# Fitting a minibinder to shikimate kinase

The binder covers a varied surface on shikimate kinase from Streptomyces avermitilis. On one side, helices display hydrophobic side chains among acidic ones. Glycine-rich loops offer backbone hydrogen bonds, and a further helix presents a proline, a tryptophan and arginines.

Target sequence: MTVPRVVLVGPMGVGKSTVGALVAERLGCAYRDTDDDIVTAEGRTIADIFVDEGEPVFRAIEKRAVHTALAEHDGVLALGGGAILDADTRALLAGHRVVYLSMEVDEAVKRTGLNAARPLLAVNPRRQWRELMEARRHLYTEVARAVVATDGRGPEEVAQAVLDALELKEA

Starting binder, a helical design of 74 residues: SEAEEAAIRLERAVRFLRSGDLSGKEAREGLRSFLRNFGILIKSLDPADRLYAFDVAKKDPRLARIAARFARAQ

Here is the predicted structure of the unmutated complex.
Amino acid sequence: MTVPRVVLVGPMGVGKSTVGALVAERLGCAYRDTDDDIVTAEGRTIADIFVDEGEPVFRAIEKRAVHTALAEHDGVLALGGGAILDADTRALLAGHRVVYLSMEVDEAVKRTGLNAARPLLAVNPRRQWRELMEARRHLYTEVARAVVATDGRGPEEVAQAVLDALELKEA
Amino acid sequence: SEAEEAAIRLERAVRFLRSGDLSGKEAREGLRSFLRNFGILIKSLDPADRLYAFDVAKKDPRLARIAARFARAQ
């Protein structure tokens, strides 16, 4: 019965929470974030879970939180960037209105003036970031019903593009 | 700003973890501080903050490995 009106996926730093809140506001519905759900249910930060119990335990906790939220929430739902690493989660997402908020590494670097302001930020960090993003890109694309680029757009523009991509009407 | 404070605390955590002679409890507390502040920076809308975080972590190969695993989980 209950399904989210919008599910947002995408890498950390793309603005899922800001865009998600704006989309929820325009639709007149609630916003929910599975990382927040995890923190609330566990009573500790994700970093603390990772230190105390390790990545496999965190991923099990995350999977349960995502699957619960998908069954309970009828507004806008944002998933943690790594939630799509789980194959059962990807299978479940196939039936949902998933929007992938994307960004390009090279454009992000140009906008910050990185080499001028922080010259010690070497090629290695850019390669590490690019490799992380590329390792997941096909998984985000696999689950997404629509892809909305965030490069060169403010959060209001991105929120409108999400509504347009899913043909949703404002409340 | 939150990112500026996180950057200061991240560097402090790295210095602490590299100081040597840490008890298991001290090492875990240092790692919590390291990952919490690393997490703030990699979630920042400013890509320079994300790249800075990885650059700081790479000063120690063990911390770089832990940071990469944490980023993958995010």

All structures and binding outcomes here are computed predictions, not measurements. Each trial alters the best design so far, called the incumbent, and is compared with it.

## Helix 3 beside the target's P125

Trial 1 makes the change K58S in binder helix 3, where the lysine only grazes target N124 and P125. The modelled interface improves greatly, and S58 is carried forward. The serine itself just brushes target Q128, but binder P47, L51 and F54 all gain packing against target W129. Removing a long, charged side chain may let the helix settle against the tryptophan.

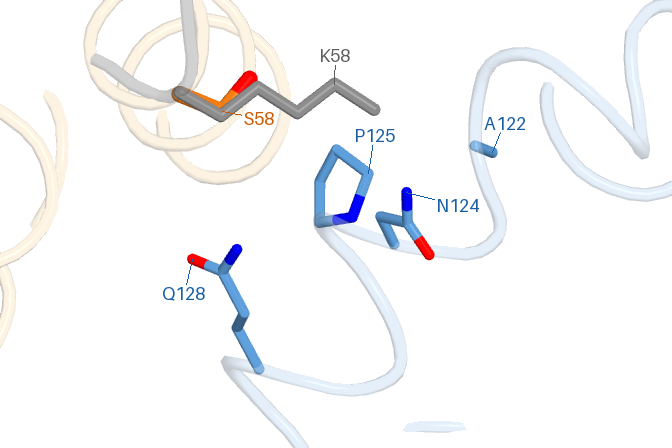
K58S with target A122, N124, P125 and Q128, showing the old side chain in gray, the new one in orange and target residues in blue. Throughout, dashed lines are the polar contacts of just the one model drawn; the text counts only contacts that most of the models share.

## Helix 2 and the acidic patch

Trial 2 combines R28E and R32K in binder helix 2. Both arginines lie against target V51, and R32 forms salt bridges with target D48 and D52. The calculation disfavors the pair, so the incumbent stands. The binder adopts a different pose in which neither new residue keeps a steady contact. A glutamate near this acidic patch could be repelled.

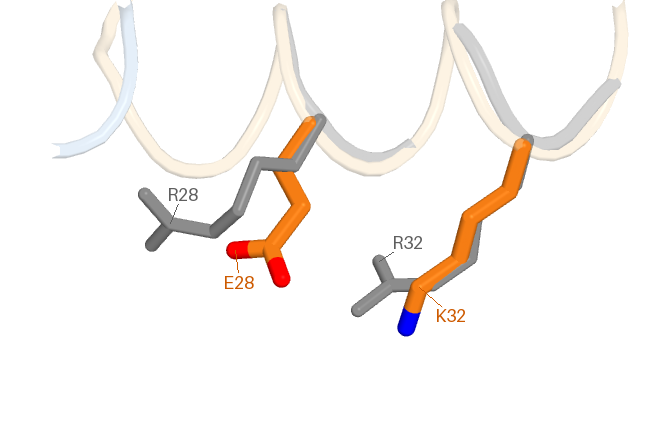
R28E and R32K, with the old binder laid onto the new pose and no target residue close enough to draw.

Trial 3 applies R32K alone, replacing the same bridging arginine. The modelled interface improves, and K32 joins the incumbent. The lysine rests against target D48 and V51 and retains the salt bridge to D52. Elsewhere, binder A73 gains contact with target E55, while binder P47 and L51 leave target W129. These contacts do not clearly explain the gain, but the comparison points to R28E as the liability in the previous pair.

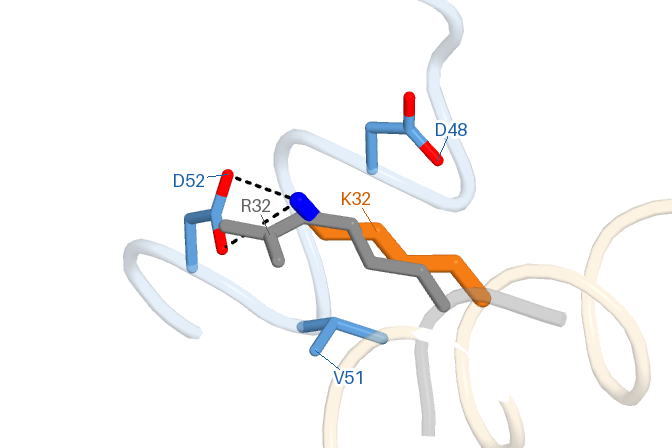
R32K with target D48, V51 and D52.

## Helix 4 and the C terminus

Trial 4 introduces A73V and Q74L at the binder's tip. A73 sits against target F50, E55 and F58, with a backbone hydrogen bond to target R59. Q74 touches target M12 and bonds, backbone to backbone, with target G81 and G82. The calculation favors the pair, and both are kept. V73 preserves the alanine's contacts, L74 retains only the G81 bond, and binder L35 shifts from target A47 to F50. Valine may fill the space beside the aromatic rings better, though neither change is tested alone.

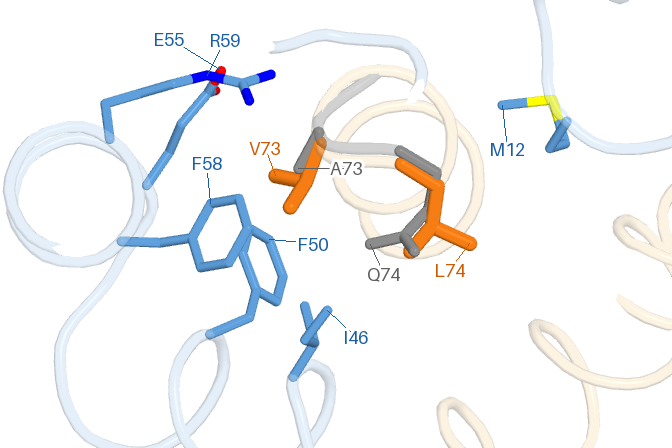
A73V and Q74L with target M12, I46, F50, E55, F58 and R59.

Trial 5 tests R65A in helix 4, where the arginine has no stable contact with the target. The result is essentially unchanged, and R65 stays. Alanine makes no contact either, which suggests that this side chain contributes little in this pose.

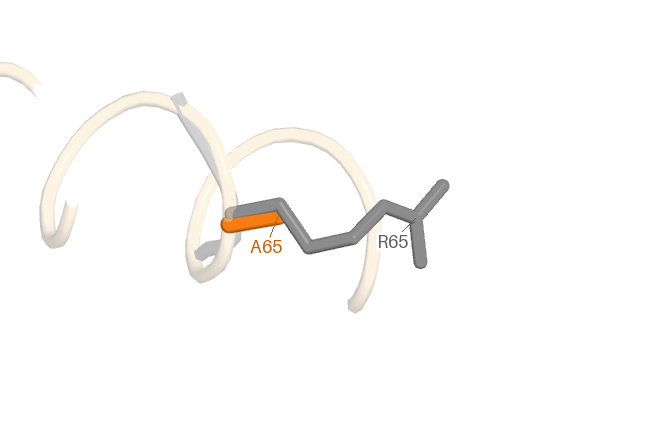
R65A, with no target residue close enough to draw.

## The central loop and helix 3

Trial 6 makes S44N in the loop before helix 3, where the serine skims target G13. The calculation shows no real preference, so the incumbent remains. Asparagine touches G13 just as lightly. Binder L51 and L74 pick up contacts with target L114 and M12, respectively, without evident benefit.

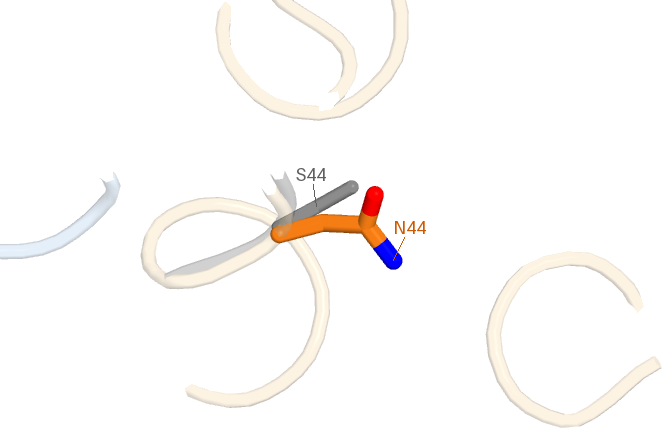
S44N, with no target residue near enough to show.

Trial 7 pairs D55W with S58V in helix 3. D55 leans on target L120, while S58 now has no steady partner. The modelled interface deteriorates, and both changes are dropped. The tryptophan only grazes target L114, and the valine target L121 and P125. Despite new contacts around the binder's loop, its L51 loses target P125 and its F54 loses target Q128. The added bulk may displace the helix without finding a pocket.

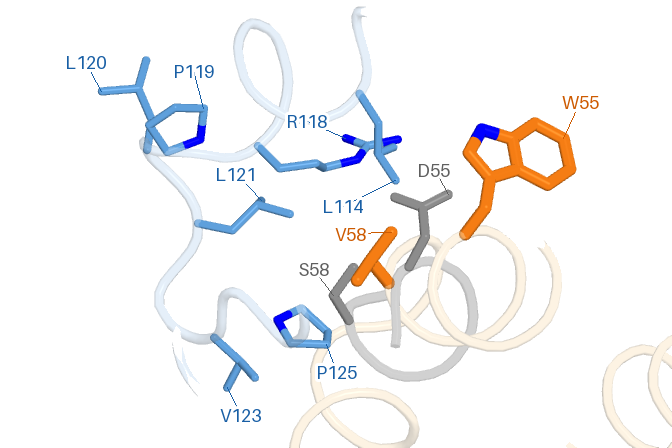
D55W and S58V with target L114, R118, P119, L120, L121, V123 and P125.

## The middle of helix 4

Trial 8 makes F70V, replacing a ring that nestles against target I46, A47 and F50. The calculation strongly disfavors it, and F70 stays. Valine reaches only F50, and binder L35 loses its own contact with that residue. Gains elsewhere do not compensate. Although hydrophobic, valine is probably too short to span this patch.

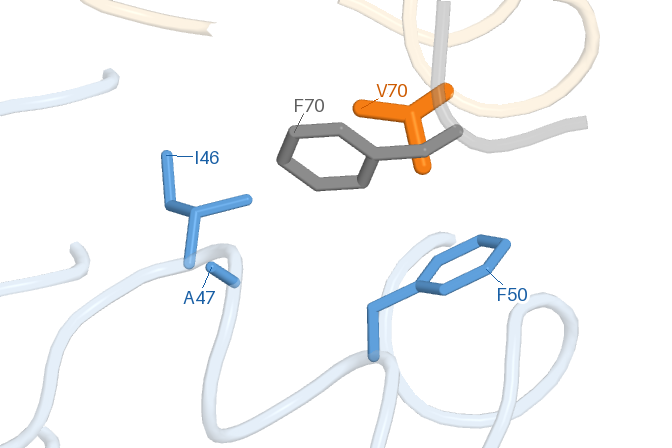
F70V with target I46, A47 and F50.

Trial 9 revisits R65A together with A68S, at positions where neither residue holds a steady target contact. The modelled interface is about as good as before, and neither change is retained. The new residues also lack partners, a likely reason for the indifference.

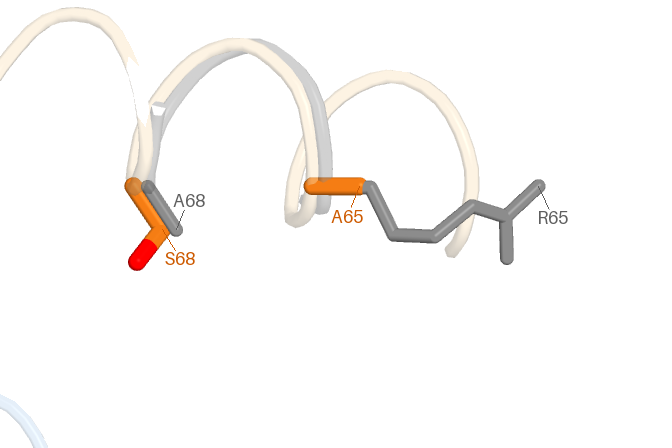
R65A and A68S, with no target residue close enough to draw.

## Around the start of helix 3

Trial 10 combines L45H in the loop with Y52I in helix 3. L45 lightly touches target G13, V14, G15 and T18, whereas Y52 has no consistent contact. The outcome is level, leaving the incumbent in place. H45 brushes only G13, and I52 finds no partner. Contacts around target P125 rearrange, with gains perhaps offsetting losses.

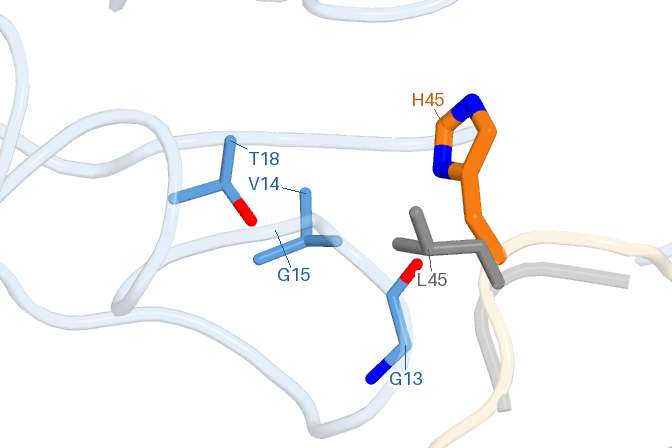
L45H with target G13, V14, G15 and T18.

Trial 11 changes the same unengaged tyrosine through Y52Q. The calculation rates the two designs about equally, so Y52 remains. Glutamine makes no steady contact. Binder K43 gains a salt bridge with target D35, while some helix 3 packing is lost. That bridge also appears in the disfavored trials 7 and 8, so a new ion pair alone is weak evidence of progress.

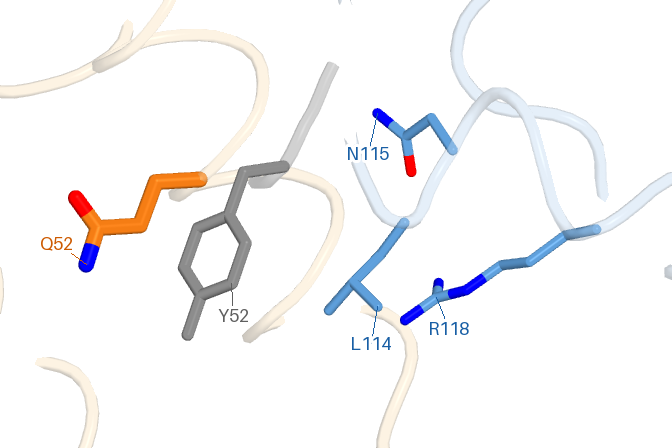
Y52Q with target L114, N115 and R118.

Trial 12 joins E11Y in helix 1 to R50I in helix 3. E11 has no stable target contact, while R50 lies against target M103 and W129. The modelled interface deteriorates sharply, and the pair is discarded. The variant cannot be placed on the target with confidence, so its contacts cannot be read. Losing the arginine's long reach is a plausible cause, but E11Y cannot be excluded.

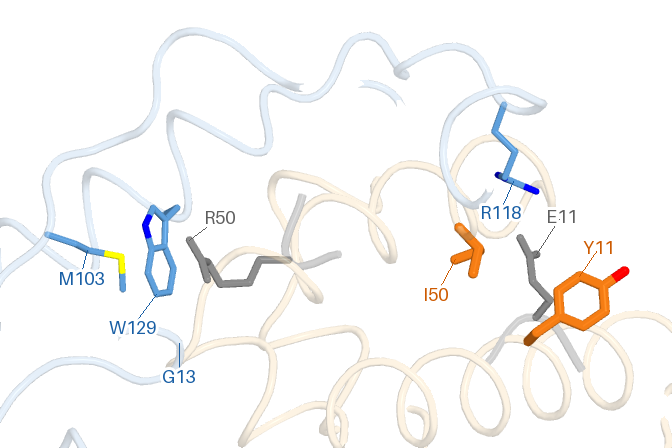
E11Y and R50I, with the variant laid onto the earlier design's pose beside target G13, M103, R118 and W129.

## Helix 4 and its neighbours

Trial 13 makes K32F in helix 2 and R72I in helix 4. K32 contacts target D48 and V51 and pairs with D52, while the backbone of R72 hydrogen-bonds to target R59 and R136. This variant is heavily disfavored by the calculation and set aside. F32 touches all three of the lysine's partners but cannot form a salt bridge. I72 keeps the backbone bonds and adds packing against target L132. Removing two positive charges near an acidic surface may explain the loss, though the individual effects are unknown.

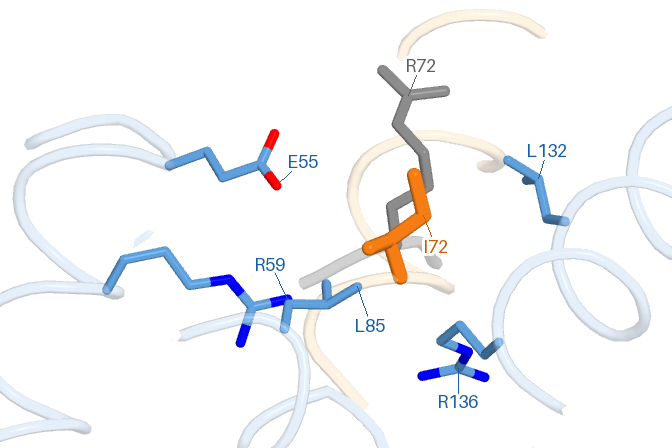
R72I with target E55, R59, L85, L132 and R136.

Trial 14 makes L51E in helix 3 and A71M in helix 4. L51 rests on target P125 and R126, and A71 scarcely reaches target M12 and L132. The modelled interface improves, and both changes enter the incumbent. E51 forms a salt bridge with target R126, as does binder D55, and binder F54 gains packing against that arginine. M71 fits against target M12, P125 and W129. Charge pairing and fuller hydrophobic packing are both plausible contributors, and this trial cannot separate them.

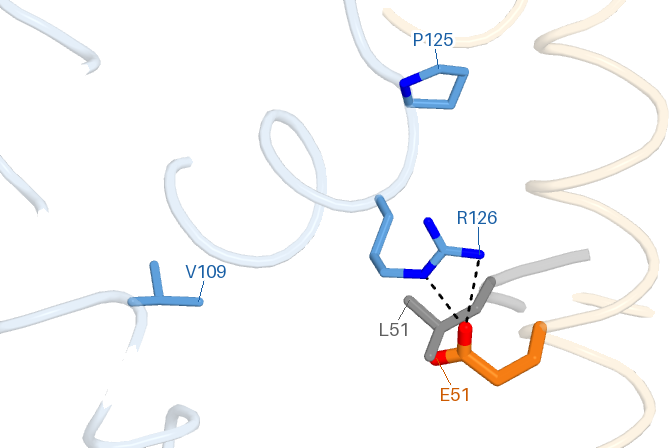
L51E with target V109, P125 and R126.

Trial 15 tests F70P, at the ring that covers target I46, A47 and F50. The modelled interface deteriorates greatly, so phenylalanine is retained. The pose changes, and proline makes no lasting contact. Besides removing the ring, proline lacks a backbone amide hydrogen and may distort the helix.

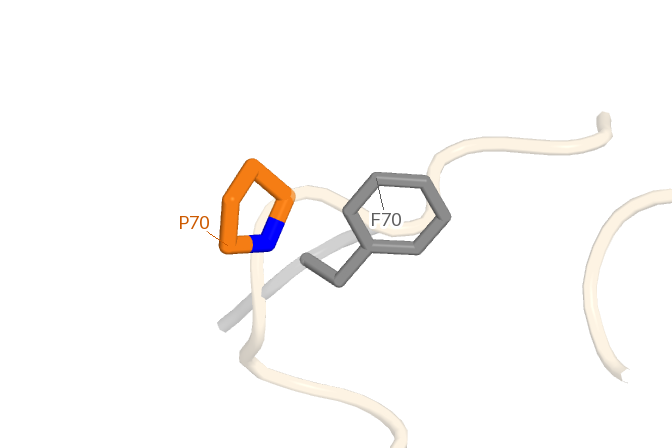
F70P, with the old binder laid onto the new pose and no target residue close enough to draw.

Trial 16 makes I66W in helix 4, where isoleucine touches target F50. The calculation finds little difference, and I66 stays. Tryptophan meets the same residue, so its extra bulk apparently adds little. Binder L31 gains contact with target V51, while binder R28 loses a salt bridge to target D52.

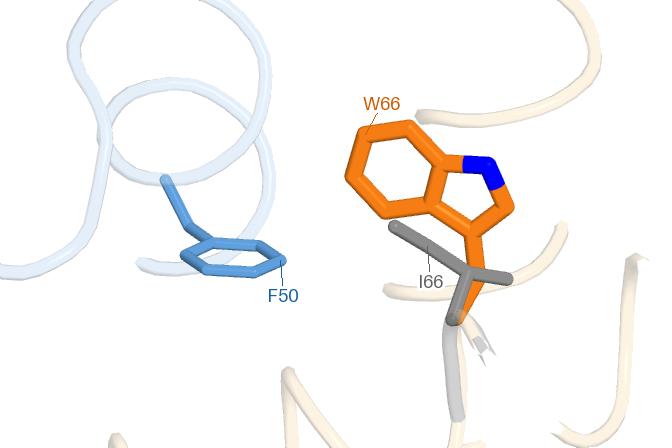
I66W with target F50.

## The whole interface

The best design is the incumbent from trial 14, carrying R32K, L51E, K58S, A71M, A73V and Q74L. The calculation favors it over the start by a large margin, and its interface is predicted with confidence.

Final binder: SEAEEAAIRLERAVRFLRSGDLSGKEAREGLKSFLRNFGILIKSLDPADREYAFDVASKDPRLARIAARFMRVL

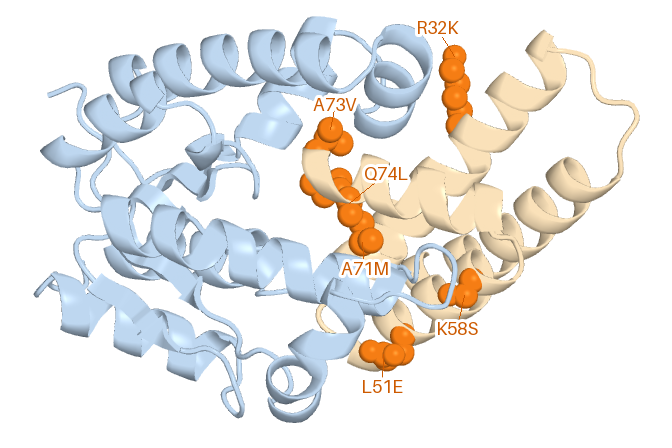
The final complex, with the target in pale blue, the binder in pale orange and side chains that differ from the start as orange spheres.

The predictions favor hydrophobic cover around target F50, supplied by binder L35, I66, V73 and F70, whose ring also reaches target I46 and A47. Beside that patch they favor positive side chains: binder R28, K32 and R36 pair with target D48 or D52, and binder R72 with target E55. The backbone of binder L74 bonds to target G81.

Across the site, the favored design sets acidic E51 and D55 against target R126, places the long or aromatic R50, F54 and M71 against target W129, and keeps a small serine at 58. Support for the changes at binder positions 51, 71, 73 and 74 comes only from pairs.

The predictions argue against valine or proline at binder position 70 and an acid at 28. Paired changes also caution against added bulk at 55 and 58, hydrophobic replacements at 32 and 72, and shortening R50. The changes tried at 44, 45, 52, 65, 66 and 68 offer little predicted gain.